# Fitting a nanobody to a tetratricopeptide repeat protein

The surface this nanobody covers is mostly helical, with acidic side chains set among leucines and a tyrosine. It belongs to a tetratricopeptide repeat protein from Actinomyces, possibly a single domain of it.

Target sequence: NLANAYQAAGRLDDAITLFEQTLTDRTRILGPDHPDTLTSLHNLANAYQAAGRLDDAITLFEQTLEDSTHILGPDHPLTLTTRNNLASAYRAAGRFEEADKLFETPSDLEEGDQDSTDHDPDQETGD

Starting nanobody: QVQLVESGGGLVQAGGSLRLSCAASGFTVSSAIMHWYRQAPGKEREWVAAIFLSGGSTHYADSVKGRFTISRDNAKNTVYLQMNSLKPEDTAVYYCNVDDFRPGSGIKDYWGQGTQVTVSA

This is the structural model for those sequences.
């Protein structure tokens, strides 16, 4: 069992190297905003997650989600898939509050908040 | 909030070496993809090297492979570029970079101001 884990990890390391190279090449050739570059970012995040590198995967899923939302739109398939994969990665890392927040609306965010309504409303004199 | 400060540039003869530093604040370098770029006078900025996230894997442009090494010191939150066997063609302003995209703001890259490297024949 331990030998199998080493073999799987070794193969995943080689795959990660190729995914990193692909991302670097696409960023250089196509630009950071190109849909194929964003897909490569997402694929690398998946590879990190498969290798048990959850924090690295989360970082790239967060970047991909932000970029795909801005560039491709909030309803684009890559954006939707990335949000779900990020939530799964957060939960696998024990970051349950962050996973839940990915699906909250602004009204949901206000339900548990009873503070901060009393900071300085009189300081709207513009500056 | 994010700040990148490059240092270590200078004038060096061909065949010599320099080590550039990029001190980062506002984020953790081992949690990002960190890059070095360079820009020679009258040319477009070109990518040089990258170091990836917690694993620290590295990638290089063909023009610098075998001569340049990107590394980092996580305790100092600093990325380095060791440049050996320098050529006049390496003369450029070198920039440290981290990509960070934000919704609704377009391209948002964080760059330092750069450090000049001049390699004399």
């Amino acid at each position: 069992n331990l030998a199998n884990a080493y073999q799987a990890a070794g193969r995943l390391d080689d795959a990660i190297t190729l995914f990193e190279q692909t991302l670097t090449d696409r960023t250089r050739i196509l630009g950071p905003d190109h849909p194929d570059t964003l897909t490569s970012l997402h694929n690398l995040a998946n590879a990190y997650q498969a290798a048990g590198r959850l924090d690295d995967a989360i970082t790239l899923f967060e970047q991909t989600l932000e970029d795909s939302t801005h560039i491709l739109g909030p309803d684009h398939p890559l954006t939707l898939t990335t949000r779900n994969n990020l939530a799964s990665a957060y939960r696998a890392a024990g970051r349950f509050e962050e996973a839940d927040k990915l699906f909250e609306t602004p009204s949901d965010l206000e339900e548990g908040d009873q503070d901060s309504t009393d900071h300085d409303p009189d300081q709207e004199t513009g500056d | 909030q994010v700040q990148l400060v490059e240092s270590g540039g200078g004038l060096v003869q061909a065949g010599g070496s320099l080590r550039l530093s990029c001190a980062a604040s506002g984020f953790t370098v081992s949690s990002a993809i960190m890059h070095w770029y360079r820009q020679a006078p009258g040319k477009e900025r070109e990518w040089v090297a990258a170091i990836f996230l917690s694993g620290g894997s590295t990638h290089y442009a063909d023009s610098v492979k075998g001569r340049f090494t990107i590394s980092r010191d996580n305790a100092k939150n600093t990325v380095y570029l060791q440049m050996n066997s320098l050529k006049p063609e390496d003369t450029a302003v070198y920039y440290c970079n981290v990509d960070d995209f934000r919704p609704g703001s377009g391209i948002k890259d964080y760059w330092g101001q750069g450090t000049q490297v001049t390699v004399s024949a």

Every structure and outcome here is a computed prediction, presumably a fair guess, and none has been measured. Residues are numbered sequentially along each chain, not by an antibody scheme. Each candidate makes two swaps in the binder and is compared with the best design so far; swaps carry forward only where stated.

## Arginine 102 to threonine, serine 105 to threonine

In the binder's CDR3 loop, Arg102 grazes target Glu66 and Ser105 has no lasting contact. What do two threonines do?

They are predicted to weaken binding. Neither holds onto the target, the binder shifts, and its Ile33 and His59 lose packing against target Leu60 and Gln21, respectively. Removing positive charge near an acidic surface may contribute.

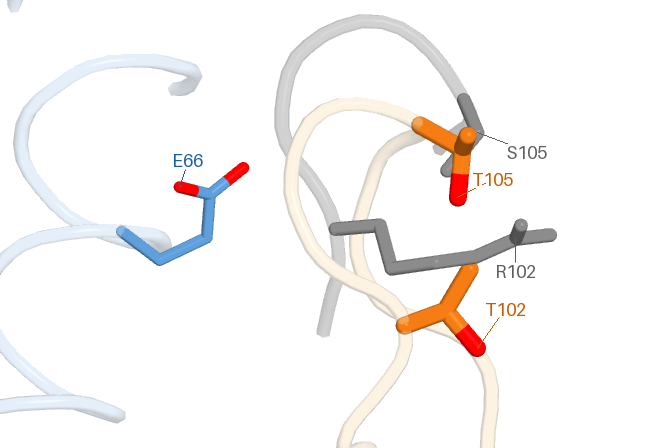
Arginine 102 and serine 105 to threonine, with old side chains gray, new ones orange and target Glu66 blue. These views use one predicted model apiece and draw its polar contacts as dashes; the discussion ignores those that don't recur across predictions.

## Glycine 55 to arginine, proline 103 to arginine

Gly55 in CDR2 brushes target Arg53 and Asp56, while Pro103 in CDR3 skims target Glu66. How do arginines fare?

This candidate is expected to be a weaker binder. Arg55 forms a salt bridge with target Glu20 and meets target Ile16 and Arg53, while Arg103 makes only glancing contacts. The binder shifts and loses packing against target Leu44, Tyr48 and Leu60, which probably outweighs the gains.

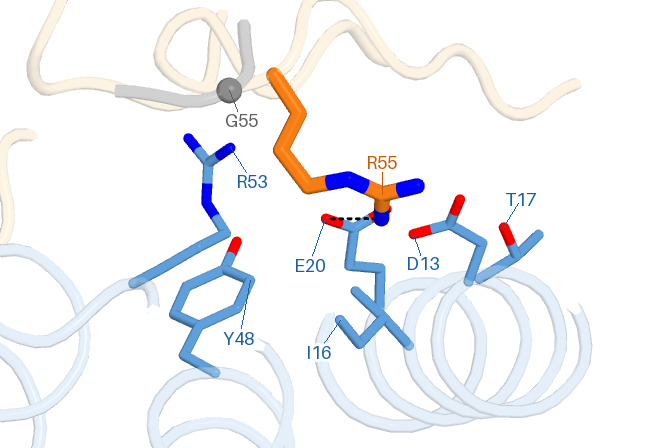
Glycine 55 to arginine, with target Ile16, Glu20 and Arg53.

## Phenylalanine 52 to tyrosine, serine 57 to arginine

In CDR2, Phe52 rests against target Glu20, Leu23 and Leu44, and Ser57 hydrogen-bonds to Glu20. What follows from adding a hydroxyl and a charge?

The result is far inferior by the score. The binder cannot be placed reliably, so its contacts are unknown. A hydroxyl among leucines or crowding by arginine could be responsible.

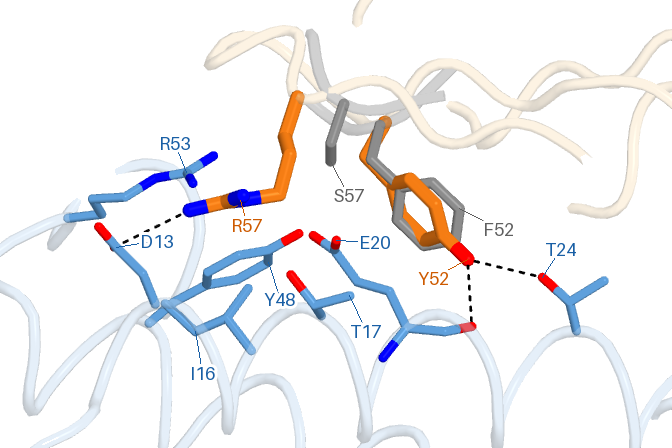
Phenylalanine 52 to tyrosine and serine 57 to arginine, with target Asp13, Glu20 and Tyr48.

## Phenylalanine 101 to serine, proline 103 to arginine

Phe101 in CDR3 leans on target Gln63, and Pro103 lightly touches target Glu66. What happens when both turn polar?

The pair is predicted to strengthen binding, and both swaps carry forward. Ser101 hydrogen-bonds to target Asp67 and Arg103 only grazes Glu66, while binder Ile33 loses its packing against target Leu60. The new bond, the positive charge or a freer backbone may help, but their effects cannot be separated.

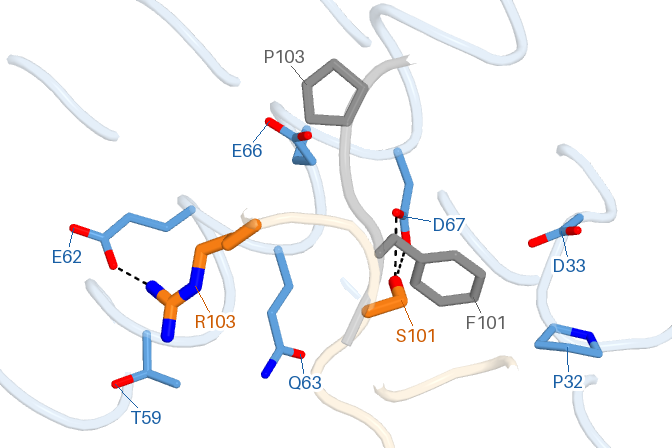
Phenylalanine 101 to serine and proline 103 to arginine, with target Gln63, Glu66 and Asp67.

## Arginine 103 to threonine, lysine 108 to glycine

Arg103 skims target Glu66, and Lys108, also in CDR3, forms a salt bridge with target Asp33. How do neutral residues compare?

A much weaker binder is expected. Neither replacement keeps a steady contact. Losing the salt bridge and two positive charges plausibly reduces attraction to this acidic target.

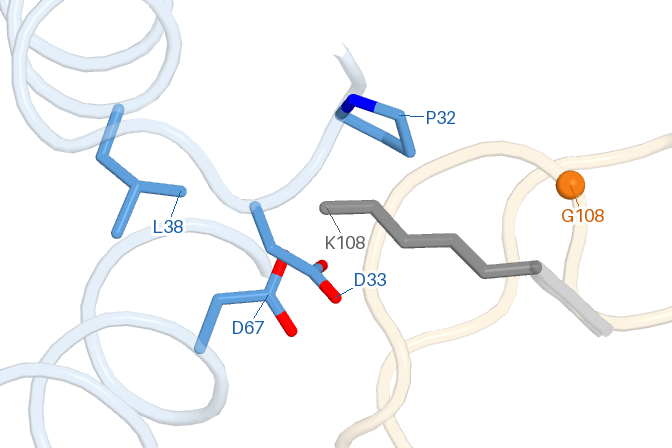
Lysine 108 to glycine, with target Pro32 and Asp33.

## Leucine 53 to valine, arginine 102 to lysine

Leu53 in CDR2 nestles against target Asp56, Thr59 and Leu60, while Arg102 brushes target Glu66. What comes of swapping each for a chemical relative?

Predicted binding weakens sharply. Val53 meets target Tyr48, Asp56 and Leu60 but misses Thr59, and Lys102 still brushes Glu66. Valine may be too short to fill the site, although lysine could share the blame.

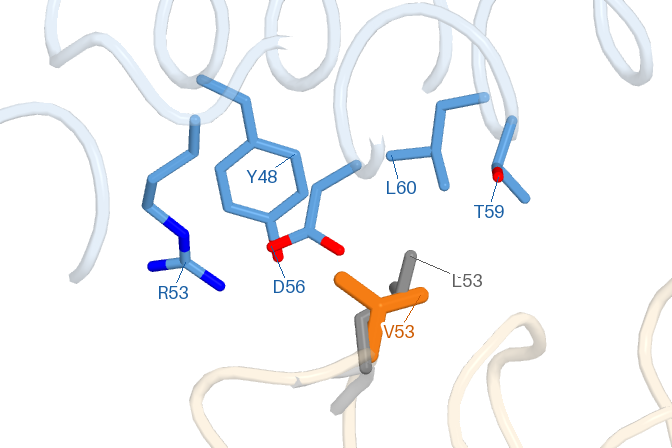
Leucine 53 to valine, with target Tyr48, Asp56, Thr59 and Leu60.

## Leucine 53 to arginine, glycine 104 to alanine

Leu53 sits against target Asp56, Thr59 and Leu60, whereas Gly104 in CDR3 has no regular partner. How do arginine and alanine do here?

By the score, this candidate is far inferior, and no dependable binding arrangement emerges. Despite the nearby Asp56, burying a charge against Leu60 is probably costly.

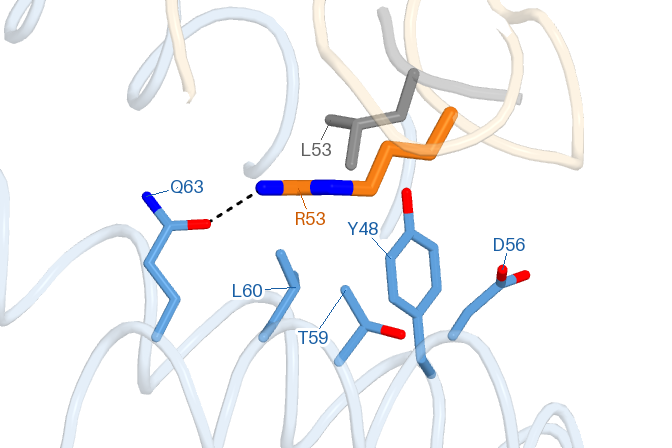
Leucine 53 to arginine, with target Tyr48, Asp56 and Leu60.

## Leucine 53 to isoleucine, arginine 103 to lysine

Leu53 covers that same patch, and Arg103 just reaches target Glu66. What if their shapes change while their charges stay the same?

The swaps are predicted to weaken binding. Ile53 keeps leucine's partners and adds target Tyr48, and Lys103 still grazes Glu66, so the contacts do not explain the decline.

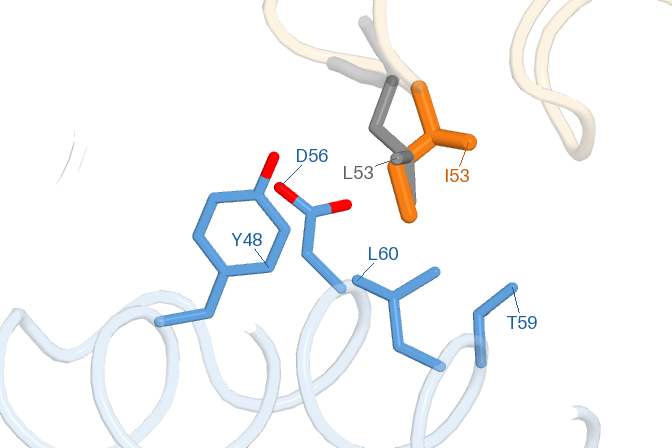
Leucine 53 to isoleucine, with target Tyr48, Asp56, Thr59 and Leu60.

## Serine 57 to leucine, serine 101 to tyrosine

Ser57 and Ser101 hydrogen-bond to target Glu20 and Asp67, respectively. What do larger side chains bring?

They are expected to give a weaker binder. Leu57 lies against Glu20 and Tyr101 against target Gln63, and both hydrogen bonds disappear. Packing seems a poor substitute for bonds to these carboxylates.

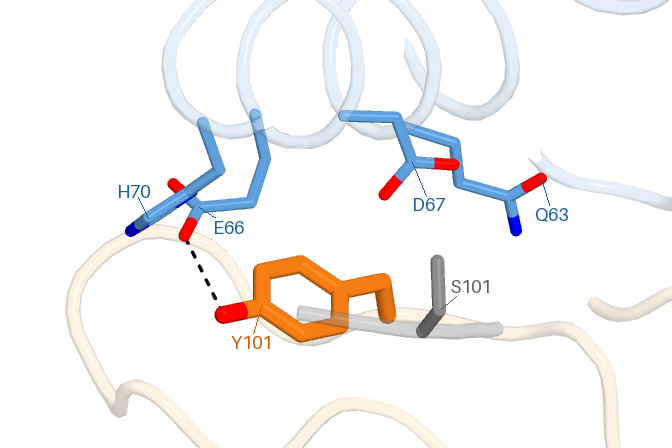
Serine 101 to tyrosine, with target Gln63 and Asp67.

## Leucine 53 to tyrosine, histidine 59 to asparagine

Leu53 contacts target Asp56, Thr59 and Leu60. His59, also in CDR2, lies against target Glu20 and Gln21, hydrogen-bonding to the former. What if one position gains a ring and the other loses one?

Binding is predicted to weaken greatly, and the binder's position becomes uncertain. Tyrosine may be too bulky, or asparagine too short to replace histidine.

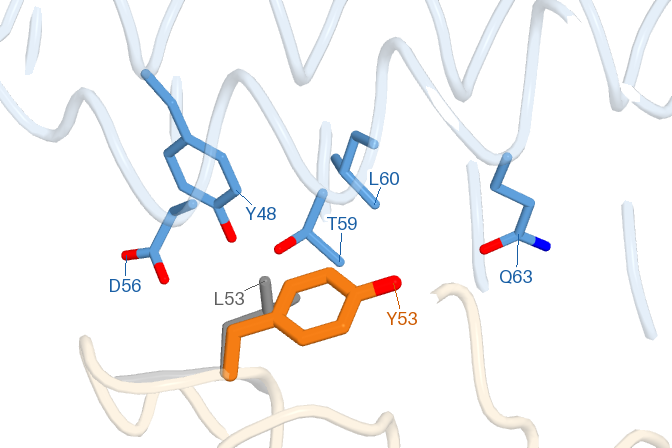
Leucine 53 to tyrosine, with target Tyr48, Thr59 and Leu60.

## Leucine 53 to asparagine, arginine 103 to threonine

Leu53 occupies the patch around target Leu60, and Arg103 skims target Glu66. How do small polar residues perform?

This pair is far inferior by the score, with no trustworthy placement from which to read contacts. Losing a hydrophobic side chain and losing a positive charge could both matter.

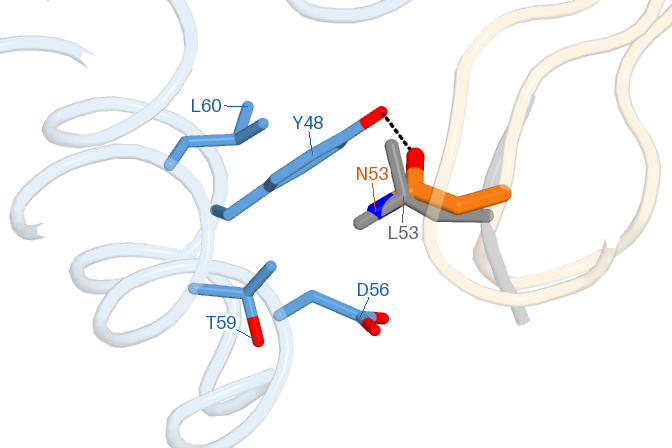
Leucine 53 to asparagine, with target Tyr48, Asp56 and Leu60.

## Leucine 53 to methionine, aspartate 99 to phenylalanine

Leu53 presses against target Asp56, Thr59 and Leu60, while Asp99 in CDR3 hardly reaches target Gln63. What do methionine and phenylalanine change?

This candidate is expected to be a stronger binder and becomes the best design so far. Met53 keeps leucine's partners and adds target Tyr48, and Phe99 meets target Thr27, Pro32, Leu41 and Gln63. Binder His59 gains target Thr17, while framework Trp47 loses target Arg28.

Methionine's flexibility, the ring's hydrophobic packing and the removal of a negative charge are all plausible contributors, so neither swap earns sole credit.

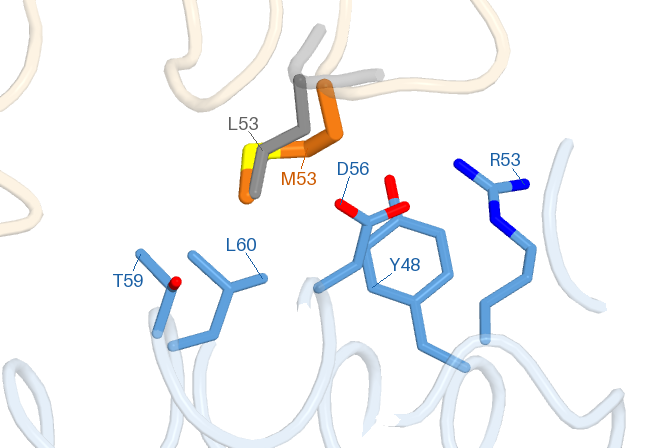
Leucine 53 to methionine, with target Tyr48, Asp56, Thr59 and Leu60.

## Serine 101 to phenylalanine, glycine 104 to tryptophan

Ser101 now only brushes target Gln63, and Gly104 grazes target Glu66. How does CDR3 take two more aromatic residues?

The swaps are predicted to strengthen binding, and both are kept. Trp104 spreads across target Glu66, Asp67, His70 and Ile71 and hydrogen-bonds to Asp67, while Phe101 has no stable contact. Binder Arg103 gains salt bridges to target Asp33 and Asp67, and Phe99 reaches target Leu23.

The contacts suggest a benefit from tryptophan, whose broad ring can both pack and donate a hydrogen bond, but Phe101 might help shape the loop.

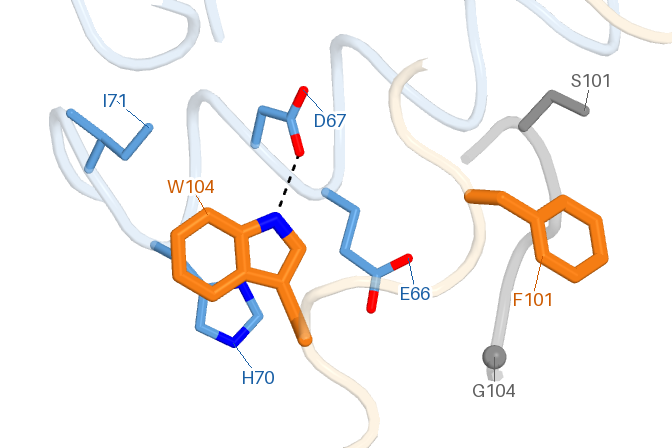
Glycine 104 to tryptophan and serine 101 to phenylalanine, with the old binder overlaid on the new pose beside target Glu66, Asp67, His70 and Ile71.

## Histidine 59 to threonine, aspartate 100 to serine

His59 touches target Thr17, Glu20 and Gln21 and hydrogen-bonds to Glu20. Asp100 in CDR3 rests on target Gln63 and makes a backbone hydrogen bond with it, but sits near the like-charged target Asp67. What do two small hydroxyl side chains do?

The expected result is a much weaker binder. Thr59 only skims target Gln21 and Thr24. Ser100 keeps the backbone bond but loses the packing, and binder Ser105 gains a hydrogen bond to target Glu66. Losing histidine's contacts probably outweighs any relief from repulsion.

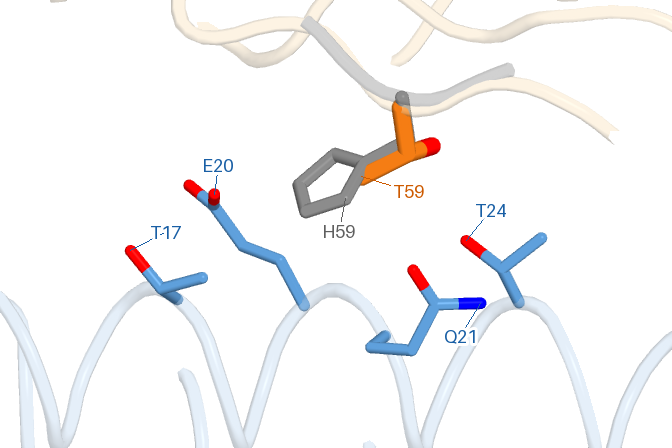
Histidine 59 to threonine, with target Thr17, Glu20, Gln21 and Thr24.

## Serine 31 to asparagine, serine 57 to arginine

Ser31 in CDR1 lightly touches target Thr59, and Ser57 hydrogen-bonds to target Glu20. How do longer polar side chains fare?

They are predicted to weaken binding substantially. Asn31 still only brushes Thr59. Arg57 forms a salt bridge with target Asp13, lies along Ile16, Thr17 and Glu20, and hydrogen-bonds to Thr17. However, it approaches the positive target Arg53, the bond to Glu20 is gone, and binder Ser54 loses its backbone bond to target Asp56. These costs appear to exceed the gains.

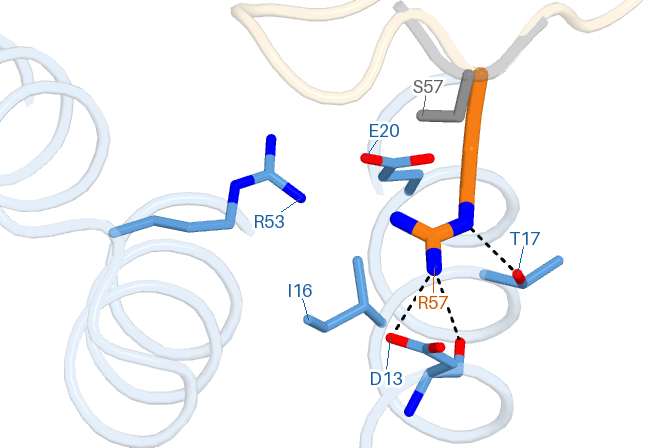
Serine 57 to arginine, with target Asp13, Thr17, Glu20 and Arg53.

## What this target wants from a binder

The best design overall is far superior to the start by the score. It carries leucine 53 to methionine, aspartate 99 to phenylalanine, proline 103 to arginine and glycine 104 to tryptophan, with position 101 back at phenylalanine.

Final nanobody: QVQLVESGGGLVQAGGSLRLSCAASGFTVSSAIMHWYRQAPGKEREWVAAIFMSGGSTHYADSVKGRFTISRDNAKNTVYLQMNSLKPEDTAVYYCNVFDFRRWSGIKDYWGQGTQVTVSA

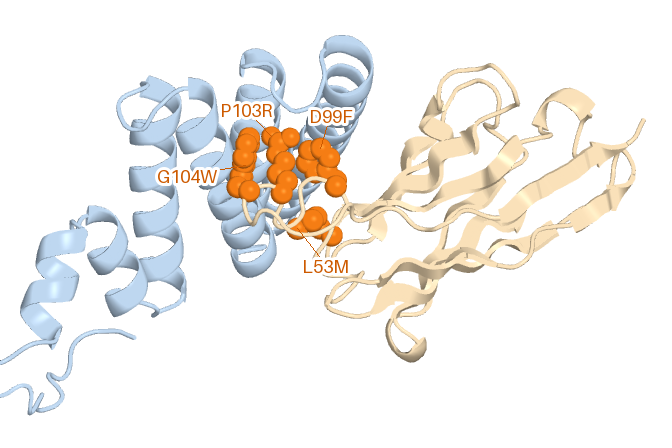
The final complex, with the target pale blue, the binder pale orange and side chains that differ from the start as orange spheres.

Because the swaps come in pairs, preferences at single positions are inferences. In CDR2, the predictions favor Phe52 against target Glu20 and Leu44, and a flexible hydrophobic residue such as Met53 against target Tyr48 and Leu60. Around them, Ser54 hydrogen-bonds to target Asp56, and Ser57 and His59 to target Glu20. Framework Trp47 rests on target Thr24.

In CDR3, they favor aromatic packing and well-placed positive charge: Phe99 against target Leu23, Thr27 and Leu41, Trp104 around target His70 and Ile71, and Arg103 bridging target Asp33 and Asp67. Binder Asp100 holds target Gln63.

The predictions argue against polar, charged, aromatic or beta-branched residues at binder position 53, bulky residues at 55 or 57, shortening His59, and stripping positive charge from CDR3. Even on this acidic surface, a new salt bridge seems a poor trade when it disturbs existing packing or hydrogen bonds.